Side-chain substitutions in a minibinder against GrpB

The target is the bacterial glutamate-rich protein GrpB.

Target sequence: MRKVEVLDYQTEWPLLFEKEKKVLHQLFQENSHVVFHIGSTAVPGLAAKPIIDLMPVVYNLHRTDALNEEMEQLGYVVKGENGLPGRRYFEKGGDYRTHHVHLFQIGNQEIIRHLAFRDYLRAHPKEAQRYGQLKKESALQYPNDIAAYIEAKMTVVKEIEQLALHWYKTTK

Starting binder sequence: QMSLAALLAAANSGSDLGGEASPEFTREVNAMSKEEEIELMIRALESDPYREISPEMIEFLREQVRSQ

Predicted starting complex, target first:
């Protein structure tokens, strides 16, 4: 059973990201250029579920499939695309989820979507705080129903997604 | 405006953004030229001030525009 828990921003979240980034970067070596911290834990001041989202960006997606056993040895469950074509998705921690890995090949538009969302909220602290408050309120209303929690916030997420893309395209 | 199937996919996606991008996001990205999309990707990859994107990755992206 997955509980929905939303915490105020924790200064430890970037440190947890850096720790796992080093592990993943060492594993992917020359196939991975970069591992980004994404999602709400990447936005200072934003309340979030305490799950670190990492996005490795690789040159060759299919070469990463040869590393699934190594990912399992690190404690990840290998989920393949998990409903999003062109992604490799991994999750760690079971019911006490600690990390999600969203791996994309360079050129995948999902990279733009995730980074624009993160960077927009980093640049707009009042919007981030408003979104964080909505998440905290939704988590209180649906503490044991993650689908209802997601439904409650999704309109705002889609609005932010659009604002972030427009902002990203216009701020050079 | 999400279907039940899309909501369940979002619940299992593991991210704030849920599953697939909105239709509006997709239309806006697809309206960009290839050159604009590649430049936006390069900018995204350089978004962190202390990260370096390799010249090889930049050239790989620019080659996508030339090869169509």
């Amino acid at each position: 059973m997955r509980k929905v828990e939303v915490l105020d921003y924790q200064t430890e979240w970037p440190l947890l990201f850096e720790k796992e980034k080093k592990v993943l970067h060492q594993l992917f070596q020359e196939n991975s250029h970069v591992v980004f911290h994404i999602g709400s834990t990447a936005v200072p001041g934003l309340a979030a579920k305490p799950i670190i989202d990492l996005m490795p960006v690789v040159y060759n997606l299919h070469r990463t499939d040869a590393l699934n056993e190594e990912m399992e040895q690190l404690g990840y469950v290998v989920k393949g695309e998990n409903g999003l074509p062109g992604r490799r998705y991994f999750e760690k921690g079971g019911d006490y989820r600690t990390h999600h890995v969203h791996l994309f090949q360079i050129g995948n538009q999902e990279i733009i979507r995730h980074l624009a969302f993160r960077d927009y909220l980093r640049a707009h602290p009042k919007e981030a705080q408003r979104y964080g408050q909505l998440k905290k309120e939704s988590a209180l209303q649906y503490p044991n129903d993650i689908a209802a929690y997601i439904e409650a916030k999704m309109t705002v997420v889609k609005e932010i997604e659009q604002l972030a893309l427009h902002w990203y395209k216009t701020t050079k | 405006q999400m279907s039940l199937a899309a909501l369940l996919a979002a619940a299992n996606s593991g991210s704030d953004l849920g599953g697939e991008a909105s239709p509006e996001f997709t239309r806006e990205v697809n309206a960009m030229s290839k050159e604009e999309e590649i430049e936006l990707m390069i900018r995204a990859l350089e978004s962190d001030p202390y990260r370096e994107i390799s010249p090889e990755m930049i050239e790989f992206l620019r080659e996508q525009v030339r090869s169509q």

Every structure and effect described here comes from a computed prediction of the interface, not from measurement.

The first mutant changes binder Ala21 to Leu and Arg51 to Lys, and is computed to be unfavorable. Leu21, in a loop, rests on target Arg113 as alanine did, while Lys51 no longer lies near the like charge of target Lys21. The binder shifts and its first helix loses backbone hydrogen bonds to target Asn82 and Arg87, which may explain the result. The starting sequence remains the working design.

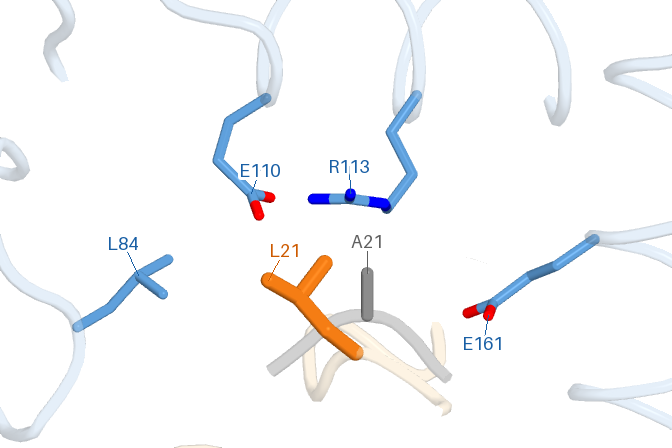
Ala21 to Leu near target Leu84, Glu110 and Arg113, with the old side chain gray, the new one orange and target residues blue. The close-ups each come from a single predicted structure, whose polar contacts are dashed; the text counts only contacts that most of the models share.

Met41 to Arg with Ser47 to Asn, both in the third helix, gives a large predicted loss. Met41 had nestled against target Gly107, Ile111 and Ile112, and Ser47 had hydrogen-bonded to target Arg118. The mutant cannot be placed reliably, but a charge plausibly suits that nonpolar patch poorly.

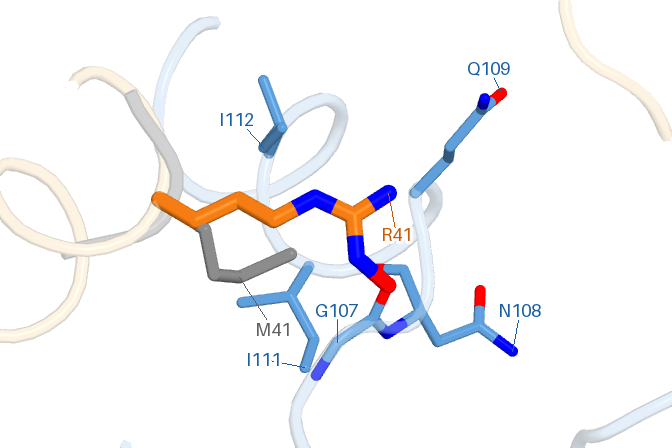
Met41 to Arg, with target Gly107, Ile111 and Ile112.

Arg51 to Ala with Gln64 to Arg is favored by the calculation. Ala51 grazes target Val34 and removes a positive charge from beside target Lys21, perhaps easing repulsion. Position 64, in the fourth helix, goes from no lasting contact to brushing target Gln105 and Ile106. Both substitutions enter the working design.

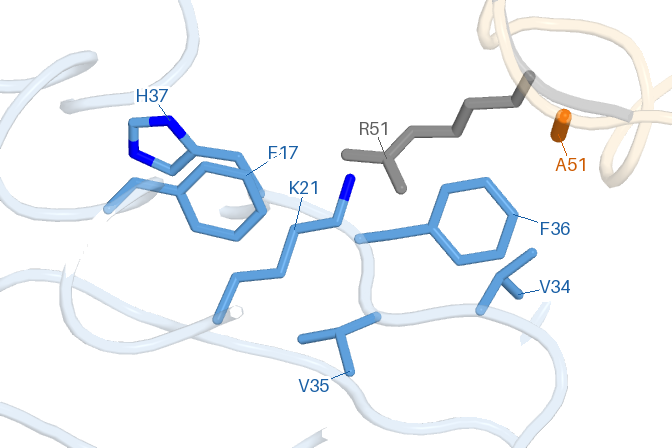
Arg51 to Ala, with target Lys21, Val34 and Phe36.

Leu45 to Ile with Phe60 to Ile is disfavored by the calculation. In the third helix, Ile45 keeps target Phe36 but loses Ile106. In the fourth, position 60 leaves target Tyr59 and Ile106 for His33, and the binder moves. Poorer coverage of the hydrophobic Ile106 is a possible cause.

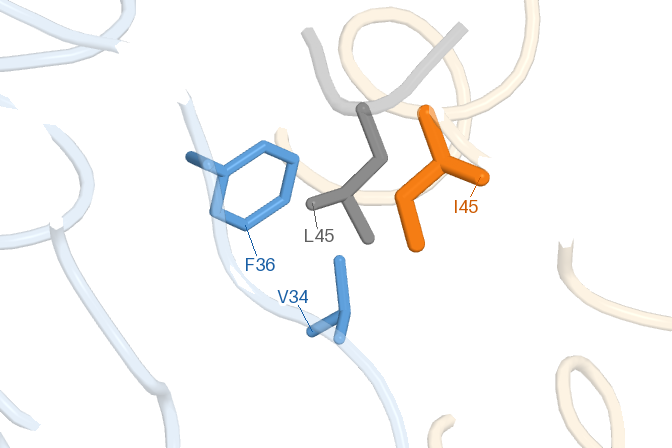
Leu45 to Ile near target Val34 and Phe36, with the old binder laid onto the new pose.

Ser15 to Asp with Arg64 to Gln is computed to be neutral. Where serine only skimmed the surface, loop residue Asp15 forms salt bridges with target Lys135 and Lys153, while Gln64 loses arginine's light contacts. The new charge pairs bring no net benefit, and the working design stands.

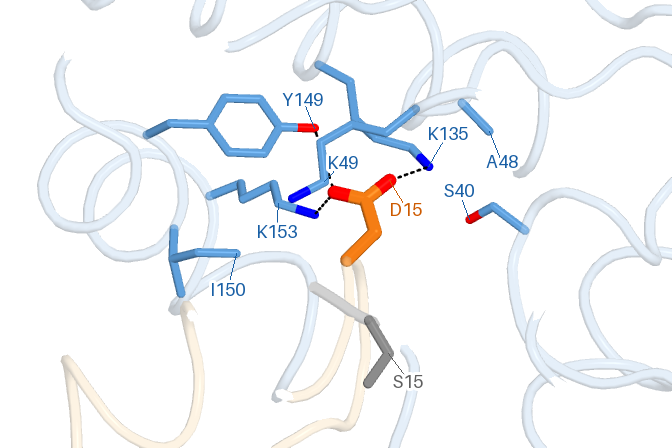
Ser15 to Asp, with target Lys135, Tyr149 and Lys153.

Glu20 to Pro with Phe60 to Ala yields a predicted gain. Loop position 20 trades a backbone hydrogen bond to target Lys158 for glancing contact with Leu84 and Arg113. Ala60 gives up target Ile106 but keeps Tyr59, which gains hydrogen bonds with binder Ser54, Met57 and Arg64. Proline may stiffen the loop, or alanine may let its neighbors approach. Both are carried forward.

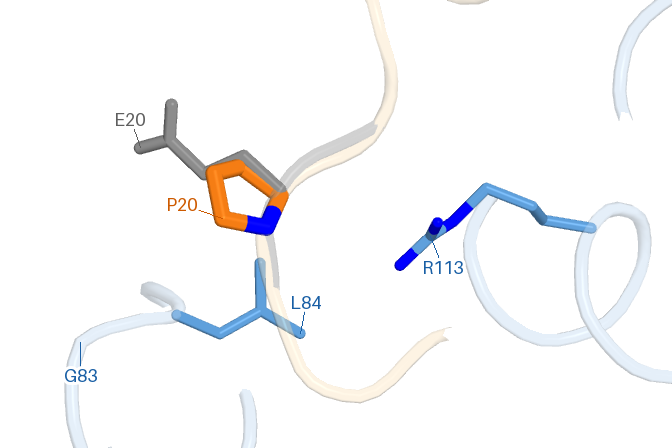
Glu20 to Pro, with target Gly83, Leu84 and Arg113.

Leu17 to Gln with Phe25 to Ile is computed to be strongly unfavorable. Loop residue Leu17 had lain against target Arg113, His114 and Phe117. Glutamine adds hydrogen bonds to target His114 and Glu161, but both it and Ile25, in the second helix, lose the packing against Arg113. Polar bonds apparently do not replace that nonpolar fit.

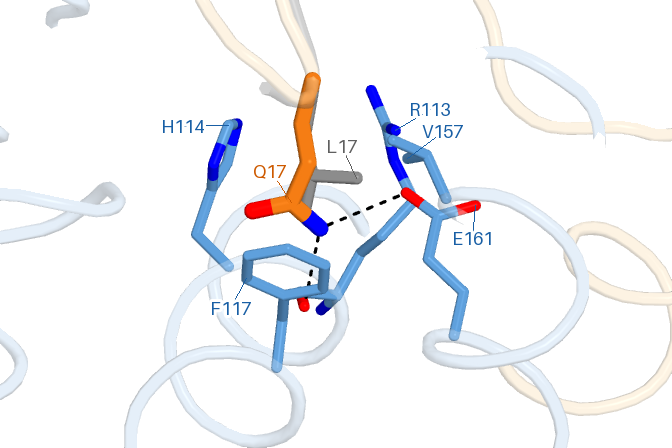
Leu17 to Gln, with target Arg113, His114, Phe117 and Glu161.

Ser13 to Asp with Arg64 to Gln leaves the prediction essentially unchanged. Asp13, in the first helix, stays against target Tyr89 but loses serine's hydrogen bonds to Asn82 and Arg87. Gln64 bonds to target Gln105 instead of the Tyr59 backbone. The pair is not adopted.

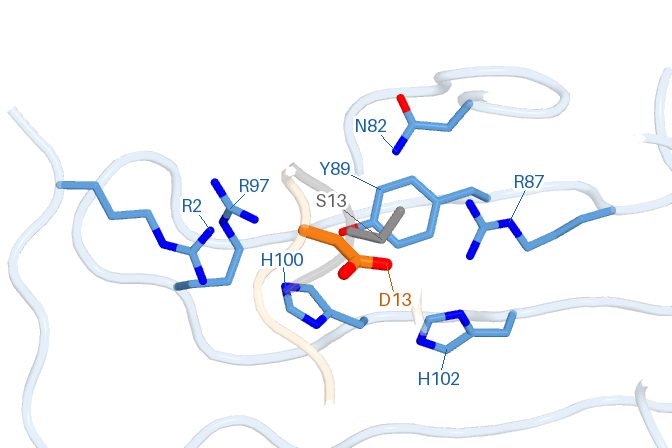
Ser13 to Asp, with target Asn82, Arg87 and Tyr89.

Asn12 to Asp with Gly14 to Asp produces neither a predicted gain nor a loss. Loop residue Asp14 adds a salt bridge to target Arg2, while Asp12 gives up a backbone bond to target Tyr89 and sits near the like charge of Glu91. Attraction and repulsion may cancel, and neither substitution is kept.

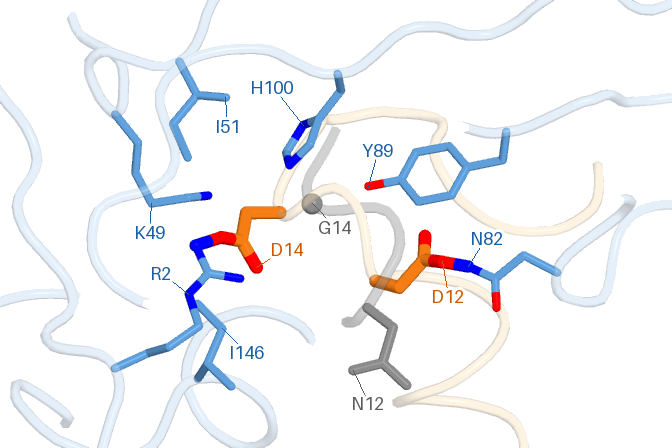
Gly14 to Asp and Asn12 to Asp, with target Arg2, Lys49 and Asn82.

Combining Asp16 to Glu, Ala21 to Glu and Phe25 to Lys is strongly disfavored by the calculation, and no dependable binding mode emerges. Loop residue Asp16 had bonded to target Ser40 and Tyr131 and paired with Lys135 and Lys153, a network that a longer acid might not fit. Binder Ala21 and Phe25 had supplied nonpolar contact with target Arg113. Any of these substitutions could be responsible.

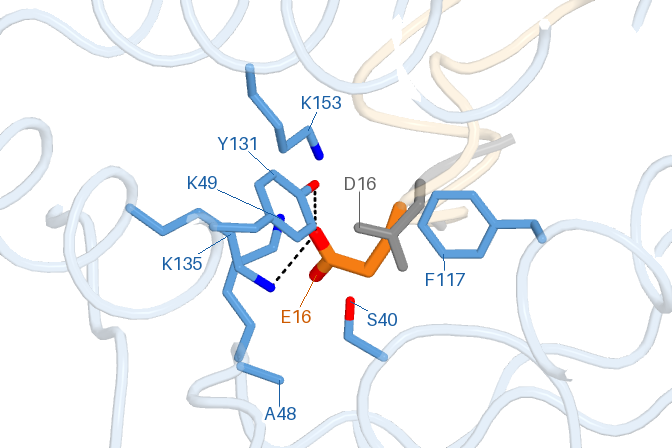
Asp16 to Glu, with target Ser40, Tyr131, Lys135 and Lys153.

Glu24 to Asn with Ile53 to Met is neutral in the calculation and is set aside. Position 24, in the second helix, only grazes target Gln162 with either side chain, and loop position 53 moves from target Val34 to His33. Both sites appear tolerant.

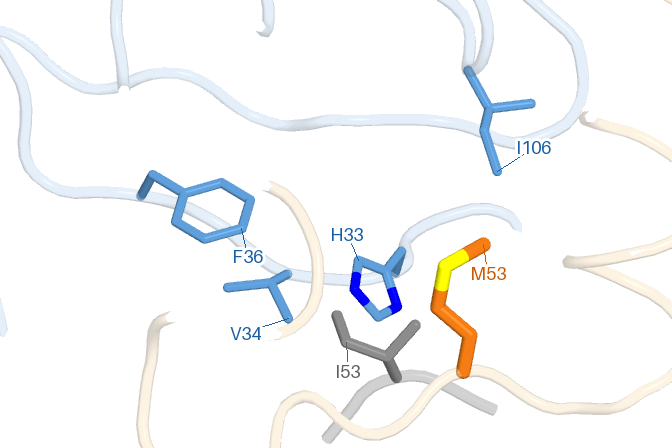
Ile53 to Met, with target His33, Val34 and Phe36.

Met41 to Gln, Asp48 to His and Leu61 to Phe together bring a large predicted loss. Gln41 bonds to the backbone of target Gly107 but loses Ile111, and loop residue His48 forfeits the salt bridge to target Arg118. Phe61 retains target Ile106 and adds Gly107. The missing hydrophobic contact and charge pair are both plausible causes.

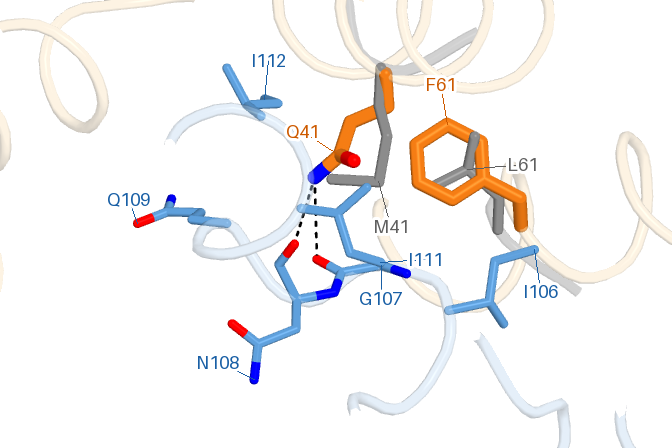
Met41 to Gln and Leu61 to Phe, with target Ile106, Gly107, Ile111 and Ile112.

A mutant with Ala9 to Thr, Glu24 to Asn and Leu40 to Met shows no appreciable predicted change. Thr9 settles onto target Gly83, and Asn24 stays peripheral. Met40 preserves leucine's contacts with target Ile112, Tyr168 and Lys169 and adds Leu165, so either hydrophobic residue seems to serve. None is retained.

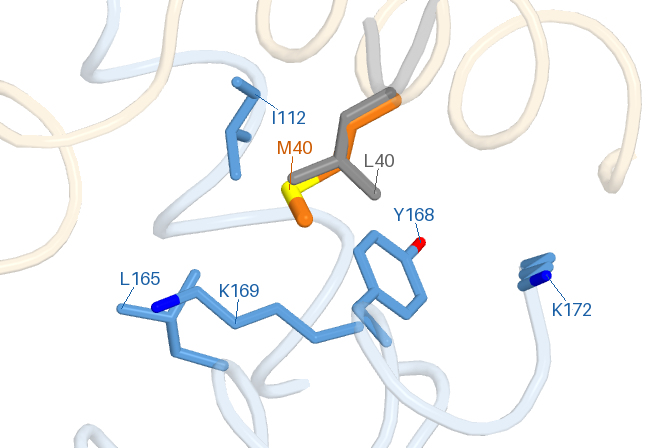
Leu40 to Met, with target Ile112, Leu165, Tyr168 and Lys169.

Glu37 to Lys with Glu56 to Ala is computed to be unfavorable. Position 37, in the third helix, exchanges its hydrogen bond and packing with target Gln109 for contact with Ile112, and position 56 loses a faint touch on target Tyr59. Leaving Gln109 may matter, as may the distant separation of binder Ser13 from target Tyr89 and His100.

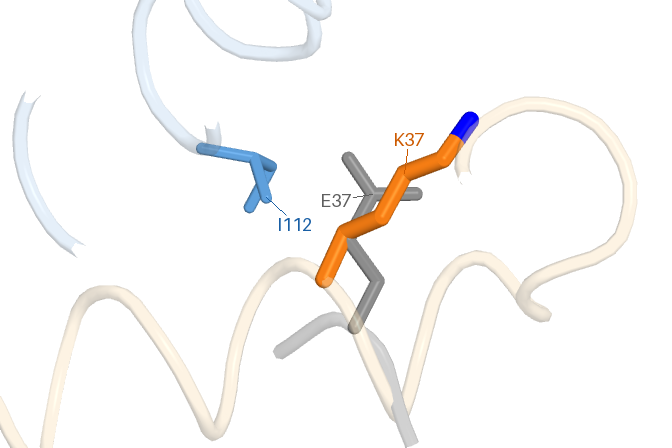
Glu37 to Lys near target Ile112, with the old binder laid onto the new pose.

Asn12 to Leu, Leu17 to Ala and Ala44 to Trp are together heavily disfavored by the calculation. Leu12 loses a backbone bond to target Tyr89, and Ala17 keeps target His114 but no longer reaches Arg113 or Phe117. Trp44 extends alanine's contacts with target Leu115 and Tyr168 to Phe36, Ile112 and Asp119, while binder Leu40 parts from Ile112. A gap at position 17 or crowding at 44 could outweigh the additions.

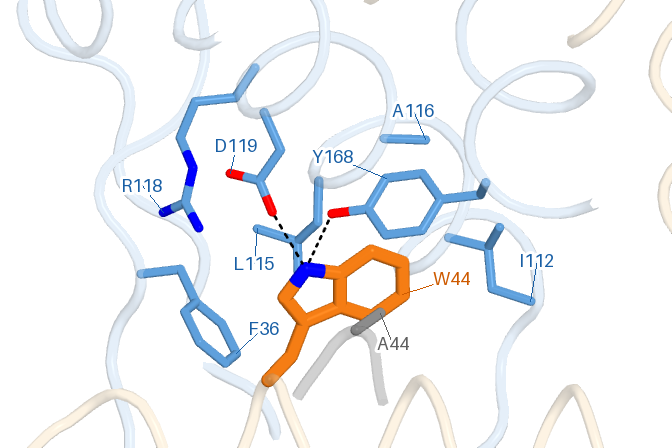
Ala44 to Trp, with target Phe36, Ile112, Leu115, Asp119 and Tyr168.

Gly14 to Gln with Glu24 to His is computed to make little difference. Gln14 uses its side chain to engage target Lys49, which glycine met through its backbone, and His24 leans more fully on target Gln162. Binder Asp16 loses its salt bridge to target Lys153, possibly offsetting these contacts. The working design is unchanged.

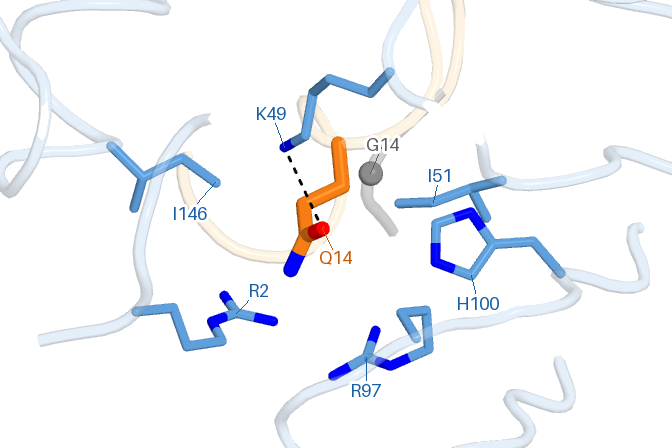
Gly14 to Gln, with target Arg2, Lys49 and Ile146.

Ser13 to Asp, Val29 to Ile and Glu37 to Phe together give a predicted gain. Asp13 now forms a salt bridge with target Arg87, where serine made a hydrogen bond. Ile29, in the second helix, adds target Ile112 to valine's contacts with Gln109 and Leu165. Phe37 loses the hydrogen bond to target Gln109 but still covers it, along with Gly107 and Ile112. Since Asp13 appeared in a neutral mutant, the broader hydrophobic surface is an attractive explanation, although no substitution is tested alone. All three join the working design.

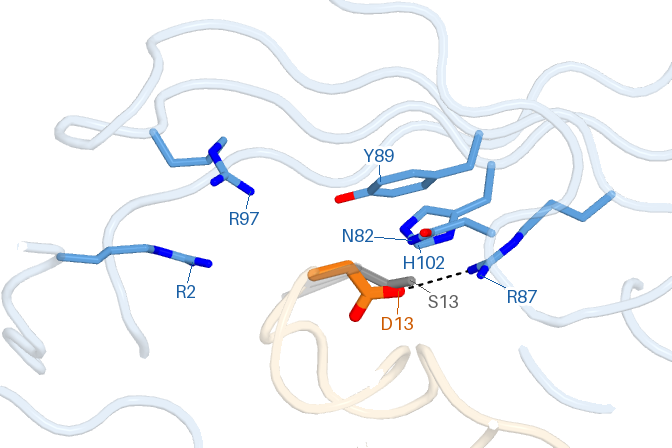
Ser13 to Asp, with target Arg87, Tyr89 and His102.

Gly14 to Asp, Ala21 to Pro and Ile53 to Val are jointly neither favored nor disfavored by the calculation, and are not kept. Asp14 gains salt bridges to target Arg2 and Arg97, while Pro21 and Val53 maintain the contacts with target Arg113 and Val34. The contacts do not explain why the added charge pairs bring no benefit.

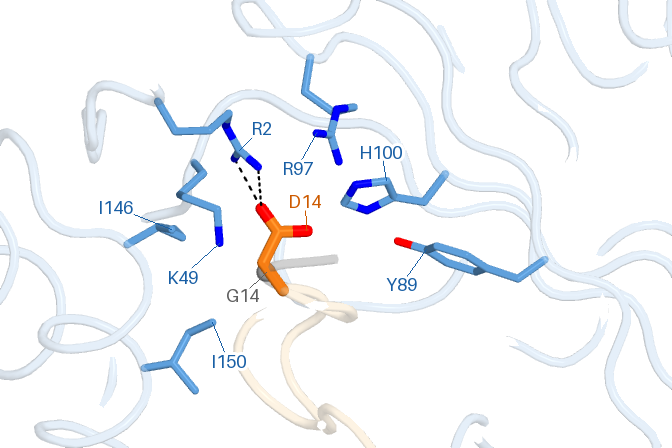
Gly14 to Asp, with target Arg2, Lys49 and Arg97.

Glu28 to Ser, Ile29 to Gly and Ser47 to Asp result in a large predicted loss. Both shortened residues disengage, removing the salt bridge to target Lys169 and their packing around Leu165, and glycine may also weaken the helix. Asp47 puts a negative charge beside target Asp119, where serine had bonded to both Asp119 and Arg118. The binder shifts, and each change may contribute.

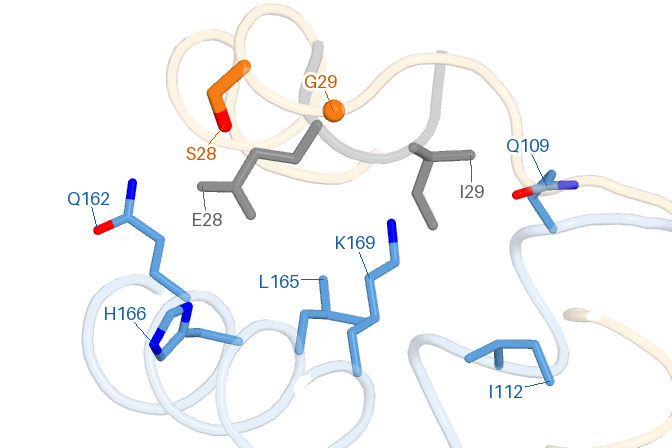
Glu28 to Ser and Ile29 to Gly, with target Gln109, Ile112, Leu165 and Lys169.

The best design in the series carries Ser13 to Asp, Glu20 to Pro, Val29 to Ile, Glu37 to Phe, Arg51 to Ala, Phe60 to Ala and Gln64 to Arg. It represents a large predicted gain over the start, and its interface is modeled with confidence.

Final sequence: QMSLAALLAAANDGSDLGGPASPEFTREINAMSKEEFIELMIRALESDPYAEISPEMIEALRERVRSQ

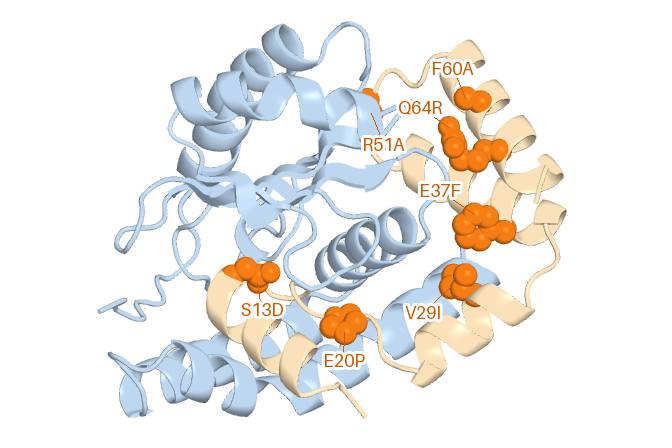
The whole final complex, with the target pale blue, the binder pale orange and side chains that differ from the start as orange spheres.

The predictions favor a binder that covers GrpB's nonpolar surfaces with well-fitted hydrophobic side chains, though each position's role is inferred from combined substitutions. Binder Leu17 and Phe25 pack around target Arg113. Binder Ile29, Phe37, Met41 and leucine or methionine at 40 surround target Ile112, and binder Leu45 spans target Phe36 and Ile106. The preferred polar residues match their surroundings: Asp16 by target Lys135 and Lys153, Glu28 by target Lys169, and Ser47 and Asp48 by target Arg118. Alanine at binder positions 44, 51 and 60 and proline at 20 complete the favored pattern.

The calculations disfavor mutants that put polar or charged residues at binder positions 17 or 41, shrink 17, 25, 28 or 29, add bulk at 44, or place an acid beside target Asp119. Extra salt bridges from binder positions 14 and 15 bring no predicted gain in the combinations tried, so preserving and extending the hydrophobic fit appears the better course.